The target is PurS, a subunit of the purine biosynthesis enzyme phosphoribosylformylglycinamidine synthase.

Target sequence: MSTIVVEVMPKAELLDPQGKAVAGALSRIGKGQFSGVRVGKRFELTVDGPIDDATRAAVREIADEILSNSVIEDVVGIHYPDEAGA

The site comprises a strand, a helix and the loop between them, and the binder is a nanobody (VHH).

Starting design: EVQLLESGGGEVQPGGSLRLSCAASGFTDGWYYDSWYRQAPGKQREWVSVIHASGNIWYAESVKGRFTISRDNAKNTLYLQMSSLRAEDTAVYYCARTLLIIGSGGSITLKLVWGQGTLVTVKP

Modelled complex:
Amino acid sequence: MSTIVVEVMPKAELLDPQGKAVAGALSRIGKGQFSGVRVGKRFELTVDGPIDDATRAAVREIADEILSNSVIEDVVGIHYPDEAGA
Amino acid sequence: EVQLLESGGGEVQPGGSLRLSCAASGFTDGWYYDSWYRQAPGKQREWVSVIHASGNIWYAESVKGRFTISRDNAKNTLYLQMSSLRAEDTAVYYCARTLLIIGSGGSITLKLVWGQGTLVTVKP
């Protein structure tokens, strides 16, 4: 079993209501020095099988088609933590 | 619940051709992709080819231009057309289906289901 991490962010040019809400909360407690906050999603996928080129291509397809909406979001990272230092 | 059964293996001369079939039985709901793997004597199992749900196809470099993967969705059957066979292609060939499983707690799993294998022997 291996873990794969997919990170998804709202496109920079689009409204991020969750980030706006967080920025507002920071301002209300006197921490308004941040010009903005952007909130994204981290997906942890479990693979019961080999991490080969087929798996890597499938993960890219899953990230683009299932884990994100490419109209409003970008896939900003795909990571294979078990390969680095495992 | 899906079960995979390969067929079409056998003996062939160098330069020859074979077509492998993989019949899937049972129902697969949701997103999946199908692939071929092979395992030569004394070696680890290696990926050969994949066909994704989107229809996109990839091949290992060692088989590009010689092998063709295809799928007949109406028959729930995966194929591997092998041509220009070489001695190094001798292996047990396995089909596999990888399922995307989303659990009730939001877990995301890629689970690989294996067939039993079919032997391809290319005579030296």

Residues are numbered sequentially along each chain, not by an antibody scheme. The binder's CDR3 runs beside the target strand (Phe43 to Asp48), its framework meets the target loop (Pro50, Asp52), and CDR1 and CDR2 face the helical stretch (Asp53 to Leu67). All structures and binding outcomes here come from computation rather than measurement. Each variant is built on and compared with the current lead, initially the starting design.

## Variant 1: position 112

What does p.Leu112Arg do in CDR3?

Result: The mutation is predicted to be neutral and is not kept. Leucine only grazes target Asp48, Gly49 and Pro50. Arginine hydrogen bonds to target Thr55, and binder His52 gains a bond to the backbone of target Ala54, but these additions bring no net advantage.

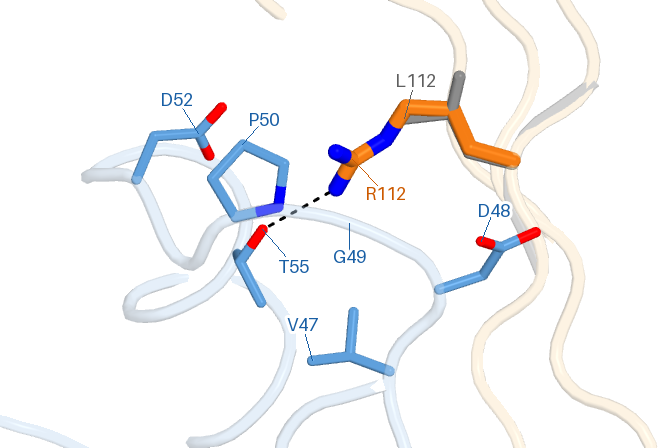
The p.Leu112Arg mutation, with the old side chain gray, the new one orange, and target residues including Asp48, Pro50 and Thr55 blue. In every panel, a dashed line is a polar contact in that particular model; the description keeps to bonds found in a majority of the models.

## Variant 2: position 52

How does p.His52Asp fare in CDR2?

Result: It is predicted to be strongly deleterious and is discarded. Histidine rests against target Ala57, Ala58 and Glu61, hydrogen bonding to the last. The aspartate variant cannot be placed reliably, plausibly because its negative charge repels that glutamate.

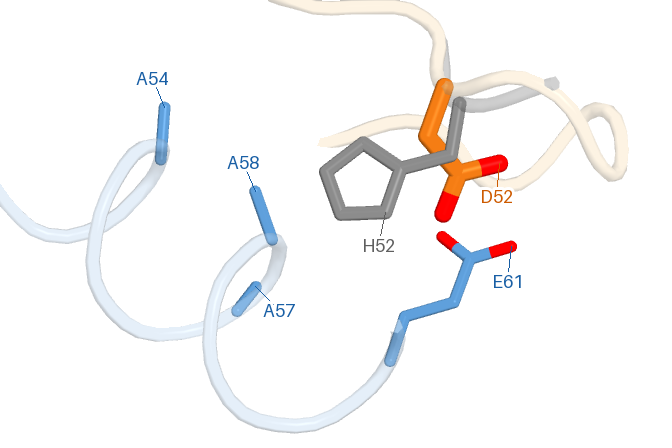
The p.His52Asp mutation beside target Ala54, Ala57, Ala58 and Glu61.

## Variant 3: position 52

What about p.His52Ala at the same position?

Result: The predicted effect is neutral, so the current lead stands. Alanine gives up histidine's packing and hydrogen bond, and only brushes target Glu61. This suggests that histidine contributes little overall, and that aspartate's penalty comes from what it introduces.

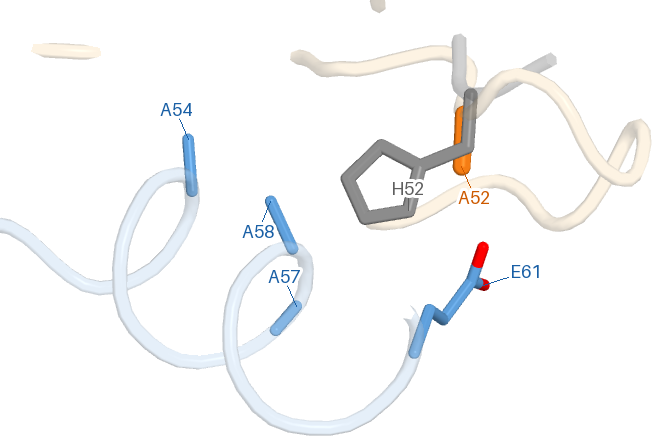
The p.His52Ala mutation beside target Ala54, Ala57, Ala58 and Glu61.

## Variant 4: positions 33 and 110

What follows from p.Tyr33His + p.Leu110Met, in CDR1 and CDR3?

Result: The pair is predicted to destabilize the complex and is dropped. Binder Tyr33 lies against target Ala58, while binder Leu110 contacts target Val47 and Ile62 and makes backbone hydrogen bonds with Thr46 and Asp48. The variant has no dependable modelled arrangement, and the two mutations' effects cannot be separated.

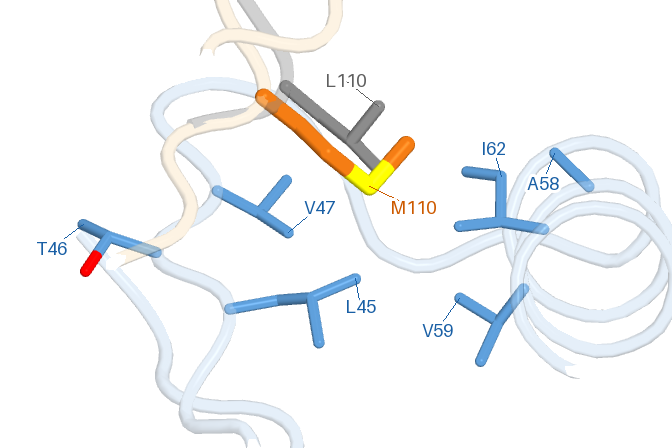
The p.Leu110Met mutation among target Thr46, Val47, Val59 and Ile62.

## Variant 5: positions 110 and 111

How does CDR3 respond to p.Leu110His + p.Lys111Asp?

Result: Together they are predicted to be highly deleterious, and neither is kept. No reliable geometry emerges. Histidine puts a polar ring where leucine meets target Val47 and Ile62, and aspartate puts an acid where lysine skims target Asp48. Either could be responsible.

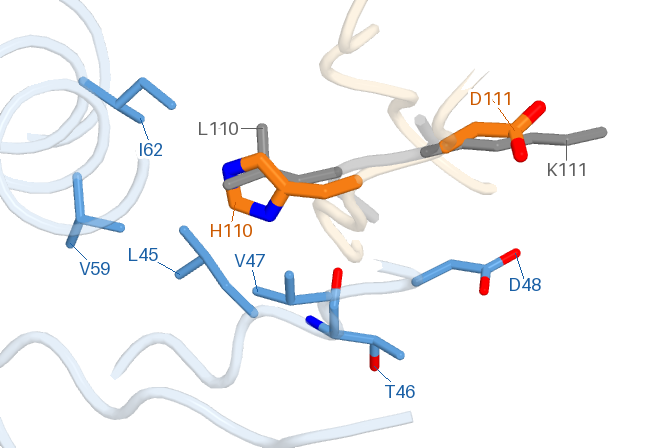
The p.Leu110His + p.Lys111Asp variant laid onto the earlier design's pose, with target Val47, Asp48 and Ile62.

## Variant 6: position 54

What is the effect of p.Ser54Gly in CDR2?

Result: Predicted stability is essentially unchanged, and serine stays. Its hydrogen bond to target Glu61 disappears, and glycine makes no lasting contact. That bond appears dispensable, perhaps because water can satisfy both partners.

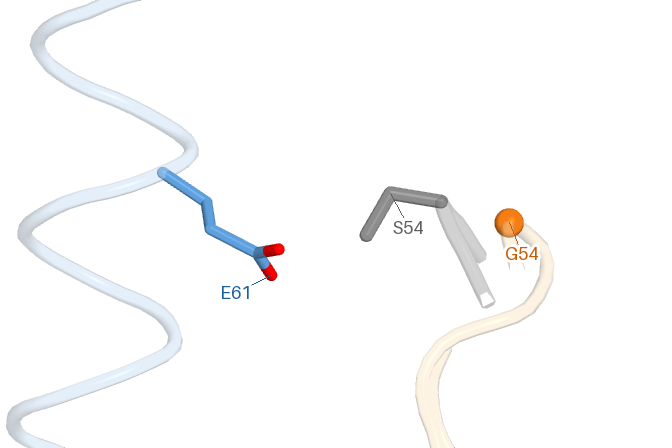
The p.Ser54Gly mutation near target Glu61.

## Variant 7: position 108

What happens with p.Ile108Val in CDR3?

Result: This mutation is predicted to be deleterious, so isoleucine remains. Isoleucine sits against target Leu45 and pairs its backbone with target Thr46. Valine is one carbon smaller and may reach that leucine less well, though the variant's placement is too uncertain to confirm this.

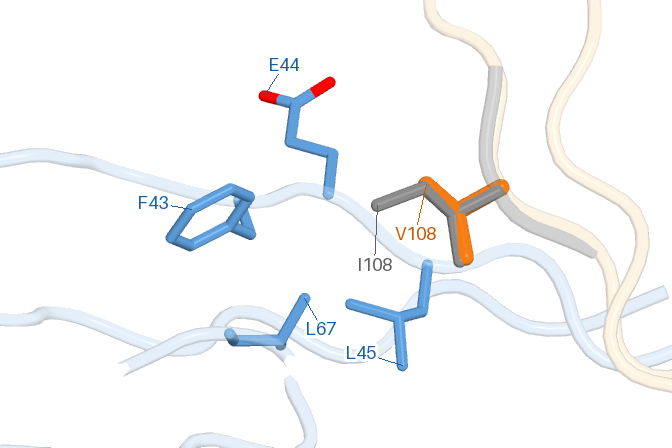
The p.Ile108Val mutation with target Phe43, Glu44, Leu45 and Leu67.

## Variant 8: position 31

How does p.Trp31Asn in CDR1 affect the complex?

Result: It is predicted to destabilize the complex severely and is set aside. Tryptophan covers target Ile62 and Ile66, whereas the asparagine variant yields no trustworthy structure of the complex. A small polar amide is probably a poor substitute for a broad ring on this hydrophobic patch.

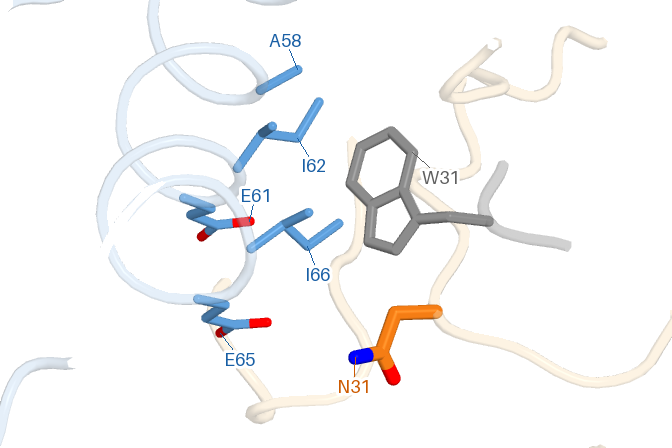
The p.Trp31Asn mutation facing target Glu61, Ile62, Glu65 and Ile66.

## Variant 9: position 110

What does p.Leu110Thr do in CDR3?

Result: A strongly deleterious effect is predicted, and leucine is retained. The variant's contacts cannot be assigned with confidence. Threonine has the same backbone groups for pairing with the strand, so the likely problem is its short, polar side chain replacing leucine against target Val47 and Ile62.

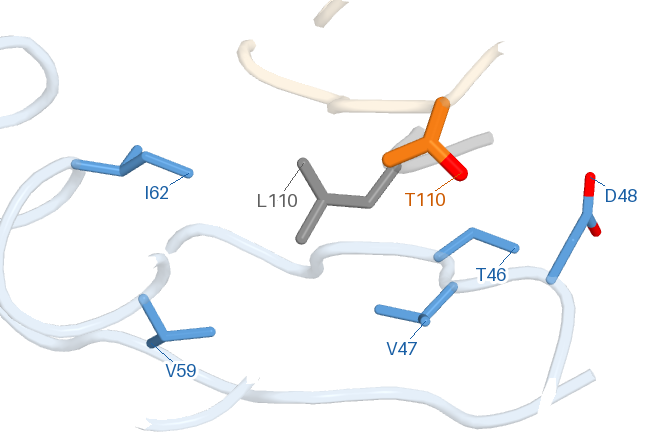
The p.Leu110Thr mutation with target Thr46, Val47, Asp48 and Ile62.

## Variant 10: positions 35 and 53

What comes of p.Ser35Thr + p.Ala53His, in CDR1 and CDR2?

Result: The pair is predicted to be beneficial, and this variant becomes the current lead. Binder position 35 has no persistent target contact before or after, while His53, unlike alanine, lightly touches target Glu61. That glutamate also gains packing from binder Trp31 and a hydrogen bond from the backbone of binder Ser54, while binder Trp58 loses contact with target Ala57. A subtle resettling on the helix may explain the gain, but neither mutation can be credited alone.

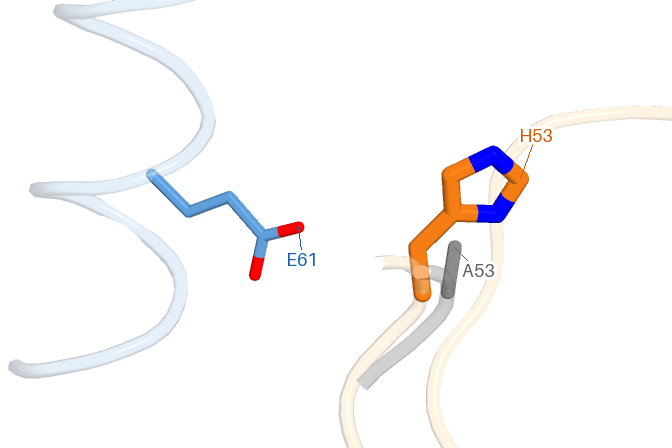
The p.Ala53His mutation near target Glu61.

## Variant 11: position 110

How does p.Leu110Tyr fare in CDR3?

Result: Tyrosine is predicted to destabilize the complex greatly and is not adopted. The binder has no well-defined placement. The space leucine occupies against target Val47 and Ile62 probably cannot accommodate a larger, rigid ring tipped with a hydroxyl.

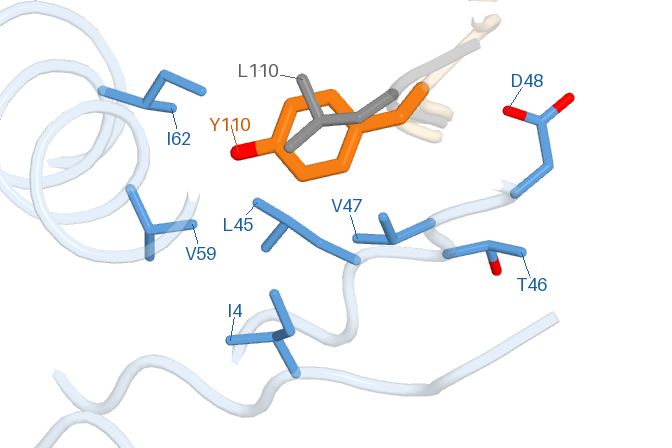
The p.Leu110Tyr variant laid onto the earlier design's pose, with target Ile4, Leu45, Val47, Val59 and Ile62.

## Variant 12: position 52

What does p.His52Ile do in CDR2?

Result: It is predicted to be strongly beneficial and joins the current lead. Isoleucine keeps histidine's packing against target Ala57, Ala58 and Glu61 but loses the hydrogen bond. Binder Trp58 regains target Ala57, while binder Thr109 loses its packing against target Thr46. Since aspartate fares badly here and alanine is neutral, this alanine-rich helix face seems to reward a nonpolar side chain large enough to cover it.

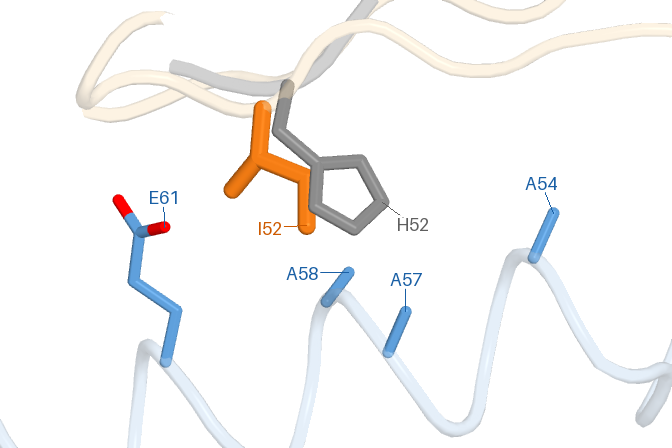
The p.His52Ile mutation beside target Ala54, Ala57, Ala58 and Glu61.

## Variant 13: position 33

What is the effect of p.Tyr33His alone in CDR1?

Result: The prediction is strongly deleterious, so tyrosine stays. Both rings contact target Ala58, but binder Ile52 now loses that residue. CDR3 contacts also shift: binder Thr109 meets target Thr46, and binder Leu112 packs against target Pro50 and switches its hydrogen bond with target Asp48 to a backbone pairing. The smaller, more polar ring may disturb packing on the helix by more than these contacts repay.

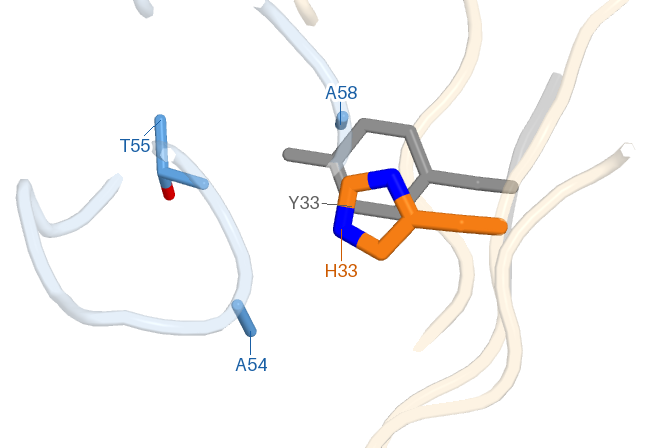
The p.Tyr33His mutation with target Ala54, Thr55 and Ala58.

## Variant 14: position 111

What happens with p.Lys111Ser in CDR3?

Result: The mutation is predicted to be neutral and is not carried forward. Both side chains make only glancing contact with target Asp48, so lysine's positive charge seems to add little despite the nearby acid.

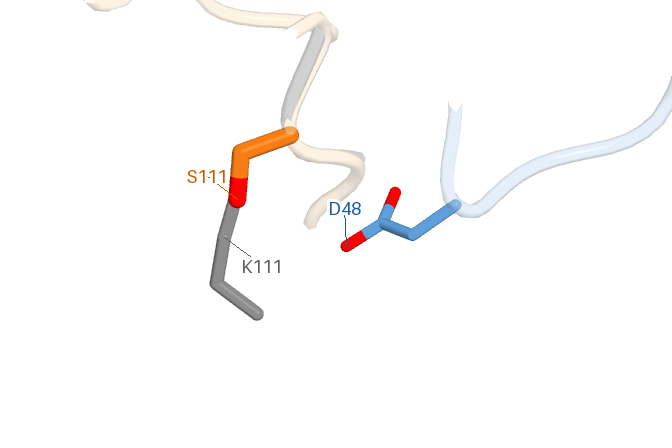
The p.Lys111Ser mutation near target Asp48.

## Variant 15: position 112

How does p.Leu112Ala in CDR3 affect the complex?

Result: Alanine is predicted to stabilize the complex and enters the current lead. Leucine packs against target Gly49 and hydrogen bonds through its backbone to target Asp48. Alanine gives up that packing and bonds backbone to backbone with the aspartate, while binder Tyr37 gains packing against target Asp52. A smaller side chain may let the binder settle more snugly where strand meets loop.

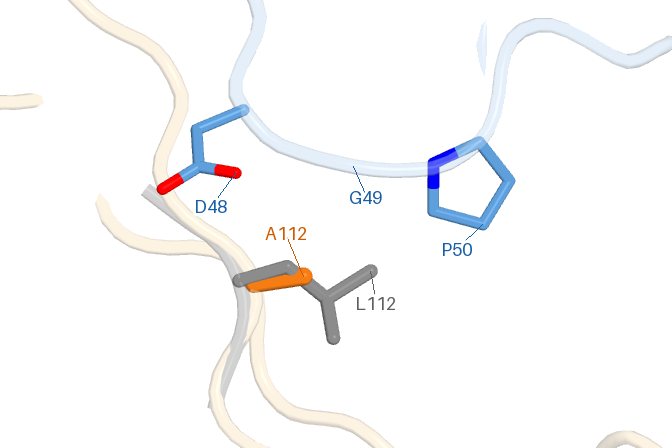
The p.Leu112Ala mutation with target Asp48, Gly49 and Pro50.

## Variant 16: position 54

What follows from p.Ser54Lys in CDR2?

Result: A neutral effect is predicted, leaving the current lead in place. Lysine keeps the backbone hydrogen bond to target Glu61, replaces serine's side-chain bond with packing, and forms a salt bridge with target Glu65. The cost of desolvating and ordering a flexible, charged side chain may cancel that attraction.

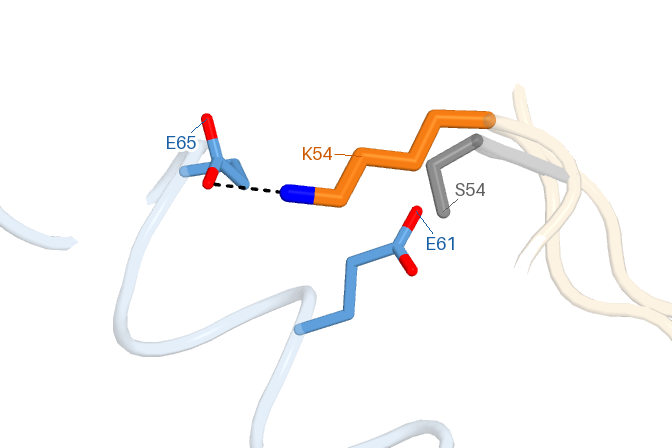
The p.Ser54Lys mutation near target Glu61 and Glu65.

## Variant 17: position 108

What does p.Ile108Leu do in CDR3?

Result: The swap is predicted to be neutral, and isoleucine is retained. Leucine preserves the contacts with target Leu45 and Thr46 and also reaches Phe43, while binder Leu110 gains contact with target Leu45. Given the valine result, sufficient hydrophobic bulk seems to matter more here than where the side chain branches.

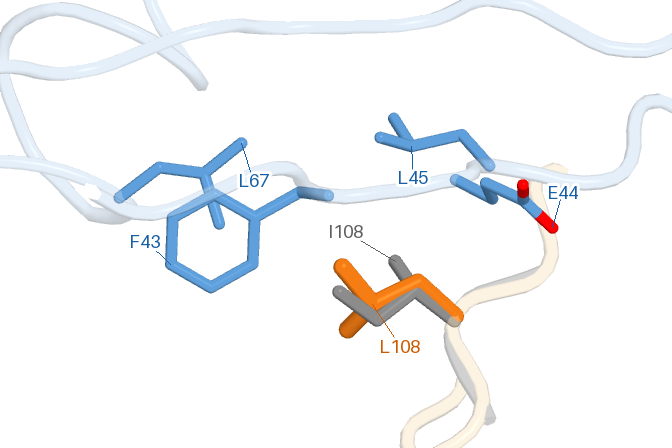
The p.Ile108Leu mutation with target Phe43, Glu44, Leu45 and Leu67.

## Variant 18: positions 33 and 50

How does p.Tyr33Asp + p.Val50Ala fare, in CDR1 and CDR2?

Result: The pair is predicted to destabilize the complex sharply and is discarded. Tyrosine's packing against target Ala58 gives way to a negative charge near target Glu61, and alanine scarcely reaches target Ala54, where valine rests. New contacts from binder Leu100 to target Ile62 and binder Thr109 to target Thr46 do not compensate. Repulsion and lost packing are both plausible causes, but their shares are unknown.

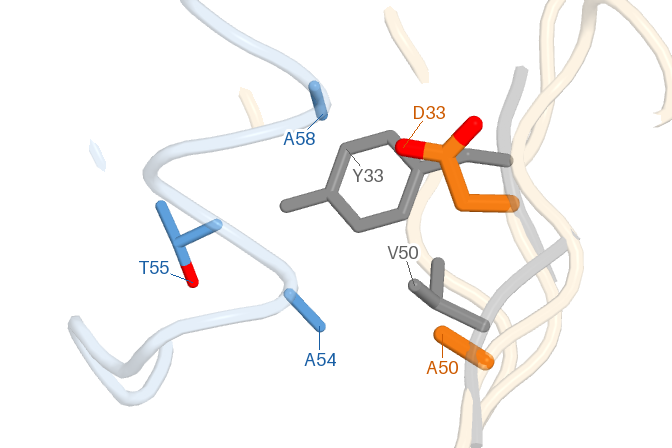
The p.Tyr33Asp + p.Val50Ala mutations with target Ala54, Thr55 and Ala58.

## The best-ranked design

Variant 15 ranks highest, carrying p.Ser35Thr + p.His52Ile + p.Ala53His + p.Leu112Ala. Together these mutations are predicted to be strongly beneficial relative to the start, and the interface is modelled with confidence.

Final sequence: EVQLLESGGGEVQPGGSLRLSCAASGFTDGWYYDTWYRQAPGKQREWVSVIIHSGNIWYAESVKGRFTISRDNAKNTLYLQMSSLRAEDTAVYYCARTLLIIGSGGSITLKAVWGQGTLVTVKP

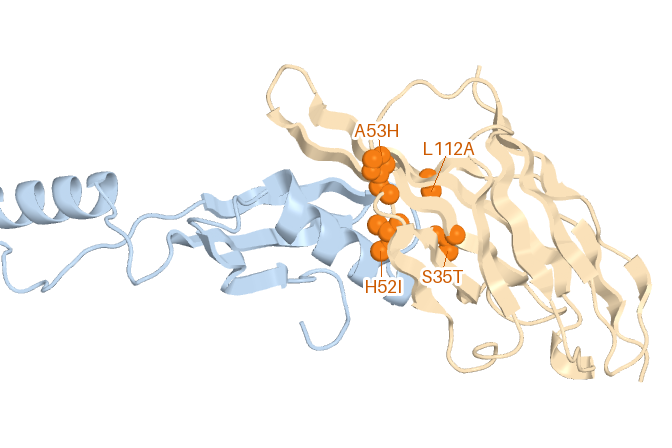
The whole final complex, with the target pale blue, the binder pale orange, and side chains that differ from the start as orange spheres.

## What PurS wants from a binder

Along the helix, the predictions favor hydrophobic coverage: binder Trp31 over target Ile62 and Ile66, binder Tyr33 on target Ala58, and binder Ile52 across target Ala57 and Ala58. Binder Thr35 and His53 are favored as a pair.

Along the strand, they favor CDR3 backbone pairing with target Thr46 and Asp48, supported by aliphatic side chains of suitable size: isoleucine or leucine at binder position 108, leucine at 110 and alanine at 112. Framework Tyr37, Trp47 and Trp114 cover the target loop in the model, although no variant tests them.

The predictions disfavor acidic side chains near target Glu61, smaller polar replacements at binder positions 31 and 33, valine at 108, and polar or aromatic residues at 110. Binder positions 54 and 111 tolerate the single mutations tried, and an extra side-chain hydrogen bond or salt bridge is not by itself enough to improve predicted binding.